# A helical minibinder on the surface of ribosomal protein uS11

The surface in question was a set of beta strands, bordered by short loops and a proline-containing stretch near the C terminus. It belonged to our target, the small ribosomal subunit protein uS11 from Neorickettsia, and a 64-residue minibinder covered it with its first and third helices.

The target sequence: MREKKSIVSGNAHVIVTFNNVYISVTDHQGNVQGWASSGSVGFKGNKKSTAYAAQSVATTLMTKLKRIGLKILNVHLSGSNPIREAALRAIRNSGIVIISLQDMTPVPHNGVRLRRRRRV

The starting binder: SDEEDFGKALRALLREYEIFQKSGSPEKFLDFVRRNIKNPKVRAIALDIAQTWIQEYLEAKRNQ

Folding the sequences together gives this model.
């Protein structure tokens, strides 16, 4: 009996840079099971870091990984760019259950401020 | 092969970013990437990621 390559759960890293969108999914040992970038799906220049590119990257990768049994992801978001939310929506729309969502690059959270309302 | 190299690079980036946040410098983080990632395609990606993470971290600290 062959142990299947099916991965029921994995860890996704959604990384938005100023220039590109990268998404990778690893197993629990850290071995990459799939990755895609806006360049790898054919986007160029100023279109590589857009919401549309992020949706395409996520959709492409999720379609591939669903074939090997992926159902559940822990998602790690990187970058403060709202483009990462387009990728997240595409992952959700693919039918993958997101059990954990972590933001791994923002502020260290040592500046919890209840800043008063907007400035004058 | 590029996939395997990217997986190794991502693990290294995450480790080195943690070091950078504590007591590192942007220059040391970038130099780490340049020295330790041999695949040129993967190295370019890693530099793009590292530069973005550094800038976002420093901006977040400046705003606080």
């Amino acid at each position: 009996m062959r142990e299947k390559k099916s991965i029921v759960s994995g860890n996704a890293h959604v990384i938005v840079t100023f220039n590109n969108v990268y998404i990778s999914v690893t197993d629990h040992q850290g071995n990459v099971q799939g990755w895609a970038s806006s360049g790898s799906v054919g986007f160029k220049g100023n279109k590589k870091s857009t919401a549309y590119a992020a949706q395409s990257v996520a959709t492409t990768l999720m379609t591939k990984l669903k074939r090997i049994g992926l159902k559940i992801l822990n998602v790690h978001l990187s970058g403060s760019n709202p483009i990462r939310e387009a990728a997240l929506r595409a992952i959700r729309n693919s039918g993958i259950v997101i059990i954990s969502l972590q933001d791994m690059t923002p502020v260290p959270h040592n500046g919890v401020r209840l800043r008063r309302r907007r400035r004058v | 092969s590029d996939e395997e190299d990217f997986g190794k690079a991502l693990r290294a980036l995450l480790r080195e970013y943690e070091i950078f946040q504590k007591s590192g410098s942007p220059e040391k983080f970038l130099d780490f990437v340049r020295r330790n990632i041999k695949n040129p395609k993967v190295r370019a990606i890693a530099l793009d990621i590292a530069q973005t993470w550094i800038q976002e971290y420093l901006e977040a600290k400046r705003n606080q």

Nobody measured binding here, so every structure and outcome came from a computational prediction. A script chose the mutations, and each variant was built on and compared with the baseline, the best design up to that point. Mutated residues always belonged to the binder.

## The strands and their neighboring loops

The first variant changed Phe6 to His in helix 1 and Asp48 to Ser in helix 3. Phe6 had rested against the target's Ser24 and Trp35, while Asp48 had hydrogen-bonded to its Thr17, Asn19, Asn20 and Tyr22. The variant scored far below the baseline, and the binder could not be placed reliably. A short, neutral serine probably could not replace a carboxylate serving several partners, though His6 may have contributed.

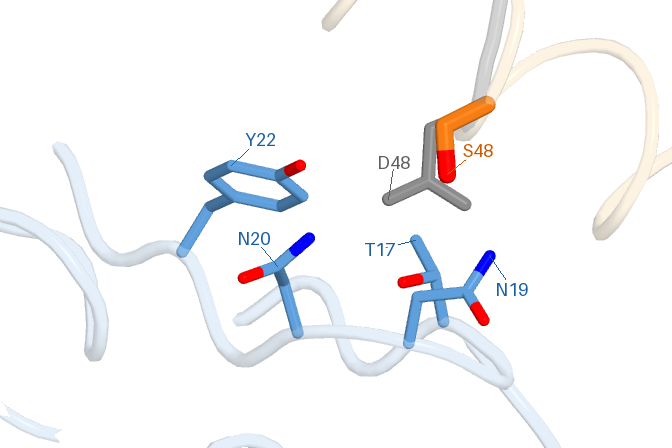
Asp48 to Ser, laid onto the earlier pose, with the old side chain gray, the new one orange, and target Thr17, Asn19, Asn20 and Tyr22 blue. In every panel, a dashed line is a polar contact in that particular model; only those that persist from model to model count as bonds in the text.

Next came Glu3 to Tyr and Arg11 to Tyr, both in helix 1. On the target, Glu3 had touched Val32 and Trp35 and hydrogen-bonded to the Gly34 backbone, and Arg11 had bonded to the Gly30 backbone. This pair came out behind, with an uncertain binding position. Perhaps rigid rings could not reproduce those backbone bonds.

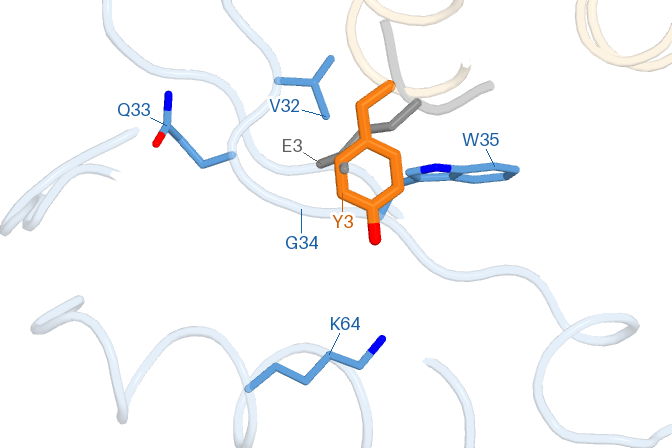
Glu3 to Tyr, beside target Val32, Gly34 and Trp35.

Phe6 to Trp and Asp48 to His revisited the contacts with the target's Trp35 and its Asn19 loop. The result fell far below the baseline, and no dependable arrangement emerged. Histidine lacks aspartate's negative charge and shape, a plausible cause, although the bulkier tryptophan could not be excluded.

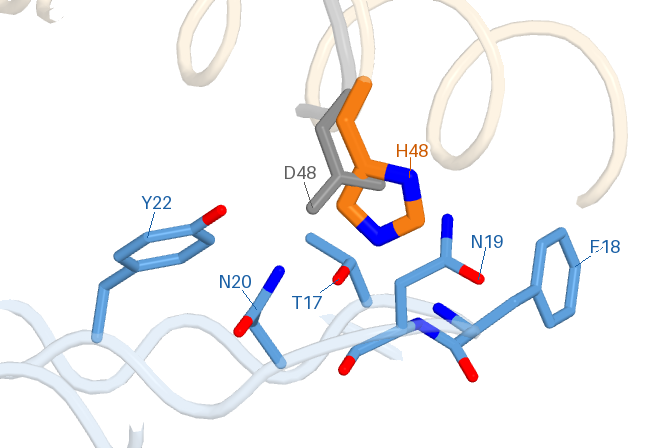
Asp48 to His, laid onto the earlier pose, near target Thr17, Asn19, Asn20 and Tyr22.

Another variant combined Phe6 to Tyr, beside the target's Ser24 and Trp35, with Lys61 to Leu, at a helix 3 position without lasting target contact. It came out far ahead in the prediction, and both mutations were kept. Tyr6 lay against Ser24, while Leu61 found no steady partner. The binder's Gln21 gained a hydrogen bond to the backbone of target Pro106, and its Glu56 lost one to target Ser80. These contacts did not readily explain so large a gain.

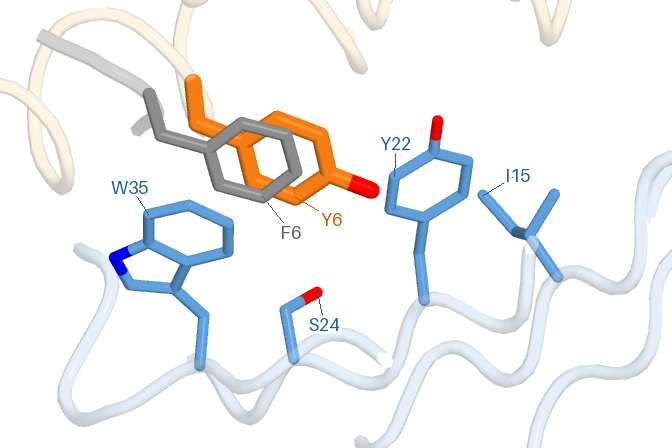
Phe6 to Tyr, among target Ile15, Tyr22, Ser24 and Trp35.

From there, Tyr6 to Thr and Tyr57 to Met replaced rings that had touched the target's Ser24 and Pro108, respectively. The variant scored below the new baseline. The binder shifted, with Thr6 meeting target Trp35 and Met57 only grazing Val107 and Pro108. The rings may have helped set how the helices sat.

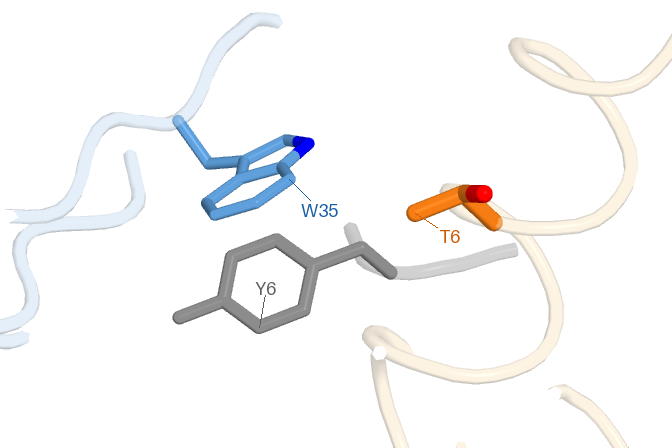
Tyr6 to Thr beside target Trp35, with the old binder laid onto the new pose.

In helix 3, Asp48 to Gln came with Glu56 to Tyr. Asp48 had held its hydrogen-bond network, whereas Glu56 had only brushed the target's Phe18, Gly79 and Ser80. The pair landed far behind, with no trustworthy placement. As before, the missing carboxylate was the likely suspect.

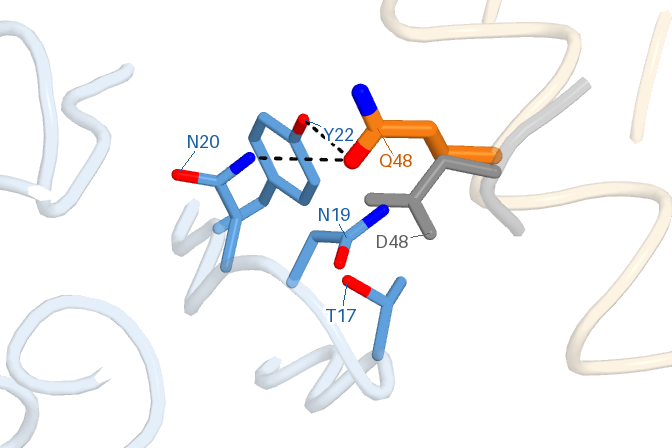
Asp48 to Gln, with target Thr17, Asn19, Asn20 and Tyr22.

## The C-terminal stretch and target Phe18

Tyr17 to Asp replaced a helix 1 ring lying on the target's Thr105, and Ala60 to Arg lengthened a helix 3 side chain that had scarcely reached its Val107. This variant came out behind. Arg60 reached target Pro108, but Asp17 only skimmed Pro106, and the binder's Gln21 lost its hydrogen bond there. Aspartate was perhaps too short for this stretch.

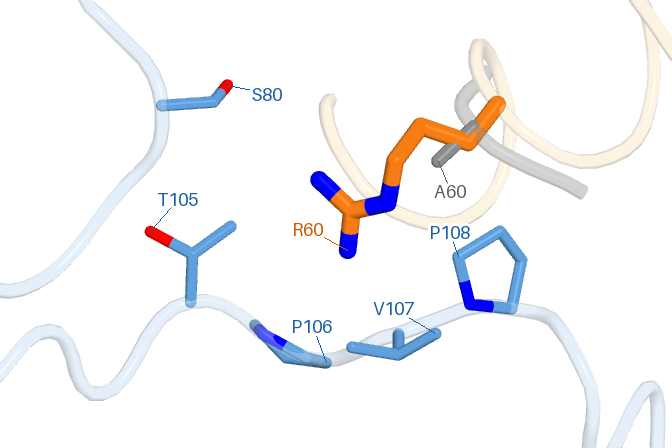
Ala60 to Arg, near target Pro106, Val107 and Pro108.

Then came Tyr17 to Arg, at the same contact with target Thr105, and Gln51 to Tyr, where helix 3 had lightly touched target Phe18. The variant scored above the baseline and took its place. Arg17 hydrogen-bonded to the target's Met104 backbone and lay along Pro106, while Tyr51 settled against Phe18. The binder's Gln21 traded its bond to target Pro106 for bonds to the backbones of Val107 and His109. Arginine's long reach toward a backbone carbonyl and the meeting of aromatic rings could both have helped.

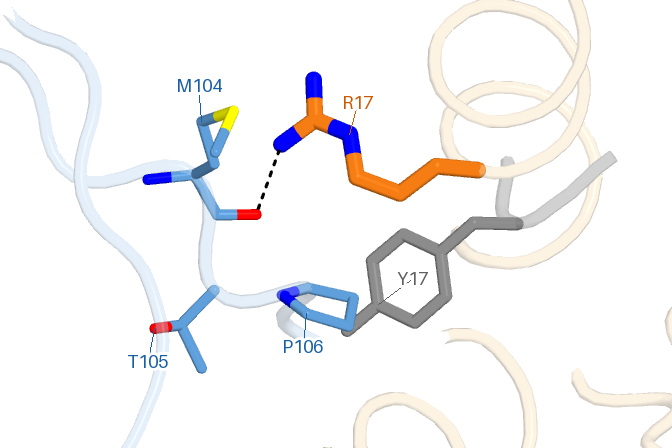
Tyr17 to Arg, alongside target Met104, Thr105 and Pro106.

Leu14 to Arg and Glu18 to Met altered helix 1 residues with only glancing contacts, the former with target His13 and Met104, the latter with His109. The prediction put this variant far behind. Arg14 hydrogen-bonded to His13, but Met18 had no steady partner, and the binder's Gln21 lost its bonds to target Val107 and His109. Loosening that stretch may have outweighed the new bond.

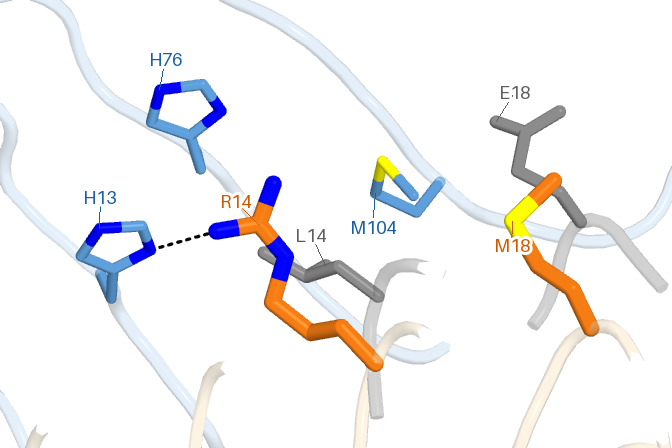
Leu14 to Arg and Glu18 to Met, with target His13, His76 and Met104.

## Across the sheet, from target Val32 to Gly79

The next variant made Gly7 to Met, where helix 1 had hardly reached the target's Val32, and Glu56 to Phe, where the glutamate had now been leaning on its Thr105. It came out ahead, and both mutations joined the baseline. On the target, Met7 covered Thr26 and Val32, and Phe56 met Phe18, Gly79 and Thr105. Each plausibly filled open space with nonpolar surface, though their shares could not be separated.

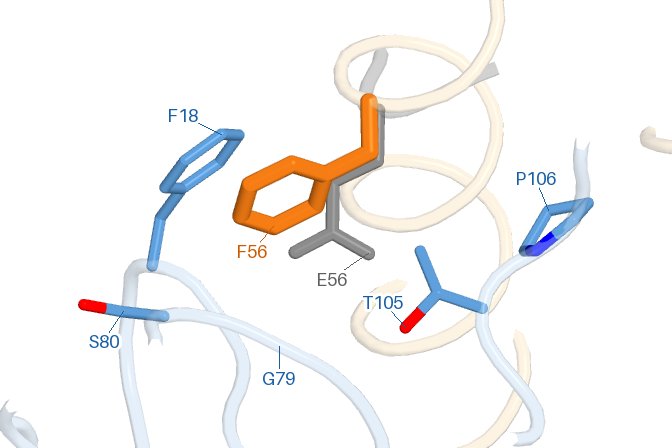
Glu56 to Phe, among target Phe18, Gly79 and Thr105.

Tyr6 to Phe and Arg17 to Tyr restored two starting residues. In this baseline, Tyr6 had rested on the target's Trp35, and Arg17 had engaged its Met104 and Pro106. The variant scored far below. Phe6 touched target Ser24 and Trp35, and Tyr17 returned to Thr105, but the bond to Met104 vanished, as did the one from binder Gln21 to target Val107. Losing those bonds, the hydroxyl at position 6, or both probably mattered.

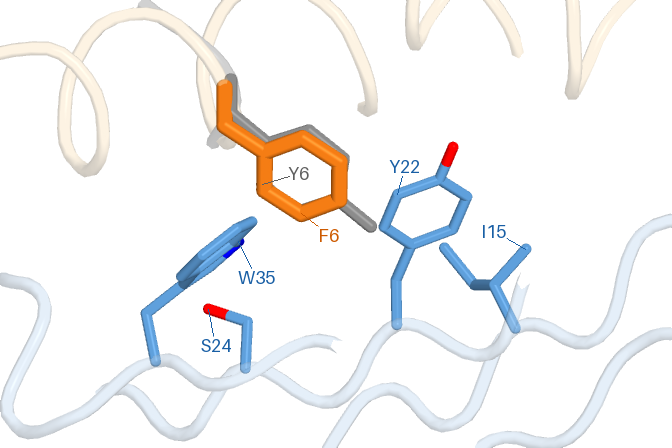
Tyr6 to Phe, near target Tyr22, Ser24 and Trp35.

Tyr6 to Trp enlarged the ring beside the target's Trp35, while Met7 to Val shortened the side chain over its Thr26 and Val32. Together they came out behind. Trp6 kept the Trp35 contact and hydrogen-bonded to target Ser24, but Val7 reached only Val32, and the binder's Leu10 and Leu14 lost some packing. Valine's short reach and poorer fit in helices may have contributed.

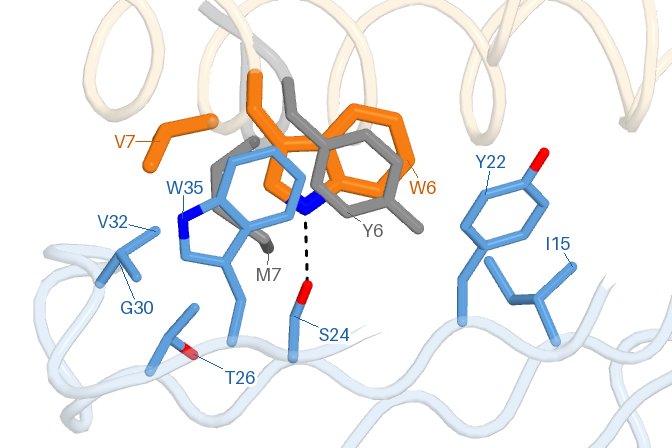
Met7 to Val and Tyr6 to Trp, with target Ser24, Thr26, Val32 and Trp35.

Further along helix 1 came Leu10 to Gln and Gln21 to Glu. Leu10 had sat on the target's His13 and Ile15, and Gln21 had engaged its Pro106, Val107 and His109. This variant scored far below the baseline. Yet Gln10 kept those neighbors and added a hydrogen bond to target Ser24, and Glu21 retained the backbone bonds. The contacts left the drop unexplained, though burying a polar group or adding a charge might have been costly.

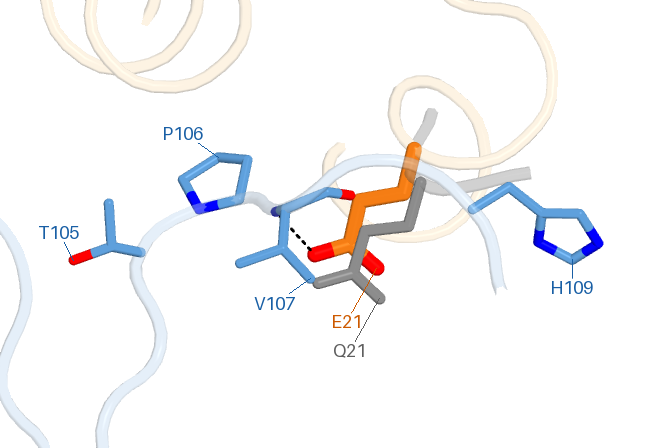
Gln21 to Glu, beside target Pro106, Val107 and His109.

Tyr6 to Phe, at target Trp35, was then paired with Phe56 to Glu, at target Phe18, Gly79 and Thr105. The pair came out far behind in the prediction. Phe6 merely brushed target Ser24, and Glu56 kept only Thr105. Thinner packing at both sites offered a reasonable explanation.

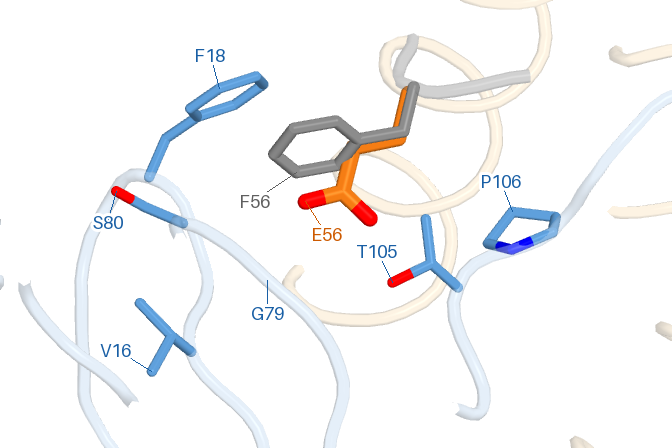
Phe56 to Glu, with target Phe18, Gly79 and Thr105.

## The loops at target Gly30 and Thr17

Glu4 to Val changed a helix 1 residue that had grazed the target's Val32, and Arg11 to Ser changed the one bonded to its Gly30 backbone. The variant scored below the baseline. Neither new side chain held a steady contact, and serine was presumably too short to reach the loop.

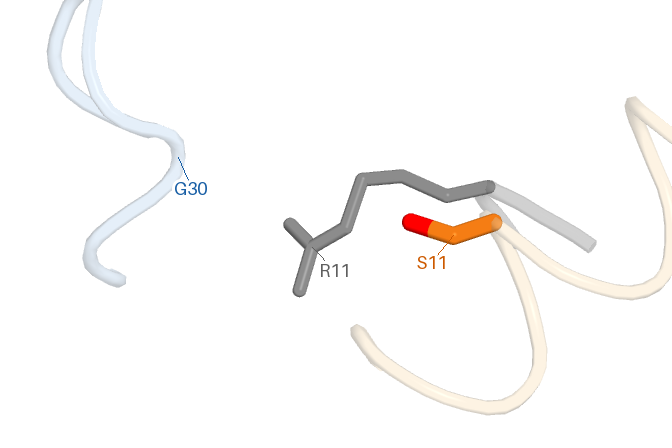
Arg11 to Ser, with target Gly30.

Asp48 to Asn and Ile49 to Leu were chemically modest mutations in helix 3. Asp48 had bonded to the target's Thr17, Asn19, Asn20 and Tyr22, and Ile49 had nestled against its Ile15, Thr17 and Tyr22. The variant fell far behind and could not be positioned with confidence. Asparagine nearly matches aspartate in size, suggesting that charge or hydrogen-bond acceptance mattered, although leucine's different branching could also have interfered.

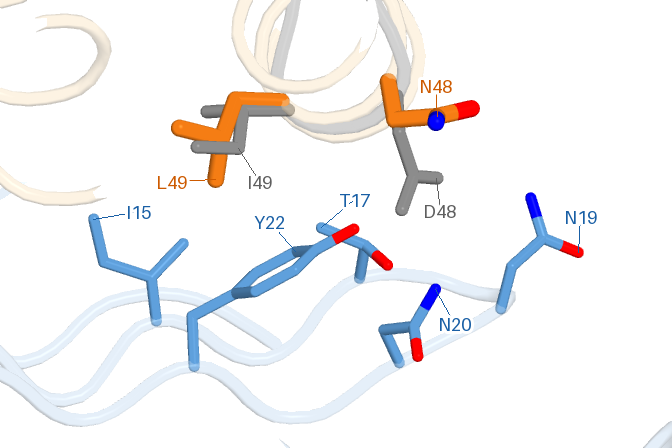
Asp48 to Asn and Ile49 to Leu, laid onto the earlier pose, near target Ile15, Thr17, Asn19, Asn20 and Tyr22.

Phe56 to Gln replaced the ring among target Phe18, Gly79 and Thr105, and Leu61 to Met replaced a side chain that had by now reached target Pro108. This combination scored below the baseline. Met61 preserved its contact, but Gln56 touched only Thr105, again suggesting that the ring was useful.

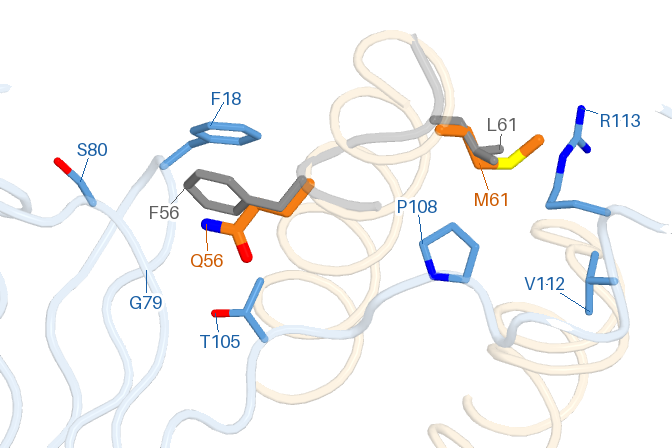
Phe56 to Gln and Leu61 to Met, with target Phe18, Gly79, Thr105 and Pro108.

Arg11 to Asn came with Thr52 to His. Arg11 had bonded to target Gly30, while Thr52, in helix 3, had touched target Thr17 and Phe18 and bonded to the latter's backbone. The variant came out far behind. Asn11 had no steady partner, and His52 bonded to the target's Val16 backbone instead, touching Thr17, Phe18 and Gly79. Lost reach at position 11 or crowding at position 52 may have been responsible.

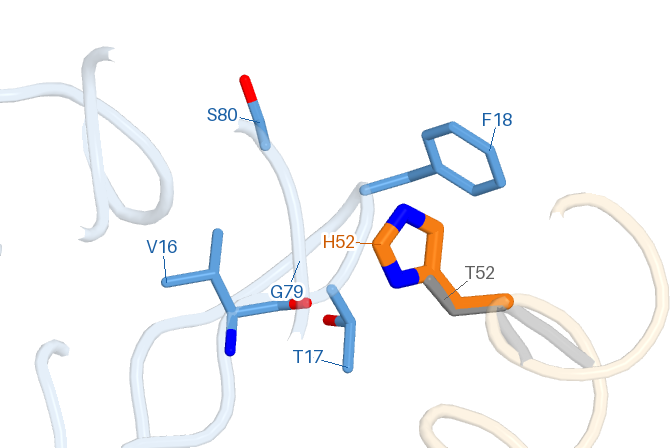
Thr52 to His, among target Val16, Thr17, Phe18 and Gly79.

## The interface as a whole

The best design carried Phe6 to Tyr, Gly7 to Met, Tyr17 to Arg, Gln51 to Tyr, Glu56 to Phe and Lys61 to Leu. It scored far above the start, with a confidently predicted interface.

Its sequence: SDEEDYMKALRALLREREIFQKSGSPEKFLDFVRRNIKNPKVRAIALDIAYTWIQFYLEALRNQ

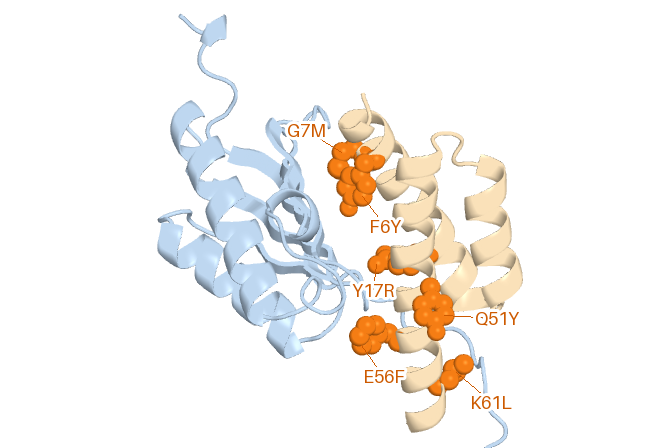
The final complex, with the target pale blue, the binder pale orange, and side chains that differ from the start as orange spheres.

So what did this target want? Mutations came in pairs, so preferences at single positions remained inferences. On helix 3, the predictions most consistently favored Asp48, with its carboxylate among the target's Thr17, Asn19, Asn20 and Tyr22. Beside it, the best design kept nonpolar Ile49, compact Thr52, and Trp53 bonded to target Ser78. The predictions also favored aromatic rings at binder positions 51 and 56 around target Phe18, and at 57 against target Pro108.

On helix 1, they favored tyrosine at 6 and nonpolar side chains at 7, 10 and 14, over the strands and target Met104. They also favored long hydrogen-bond donors that reached the target's backbone: Arg11 to Gly30, Arg17 to Met104, and Gln21 to Val107.

The changes to avoid, as modelled, were replacing Asp48, shortening Arg11, putting polar residues at binder positions 10, 14 or 56, and placing acids at 17 or 21. An added hydrogen bond was no guarantee, since several variants gained one and still came out behind.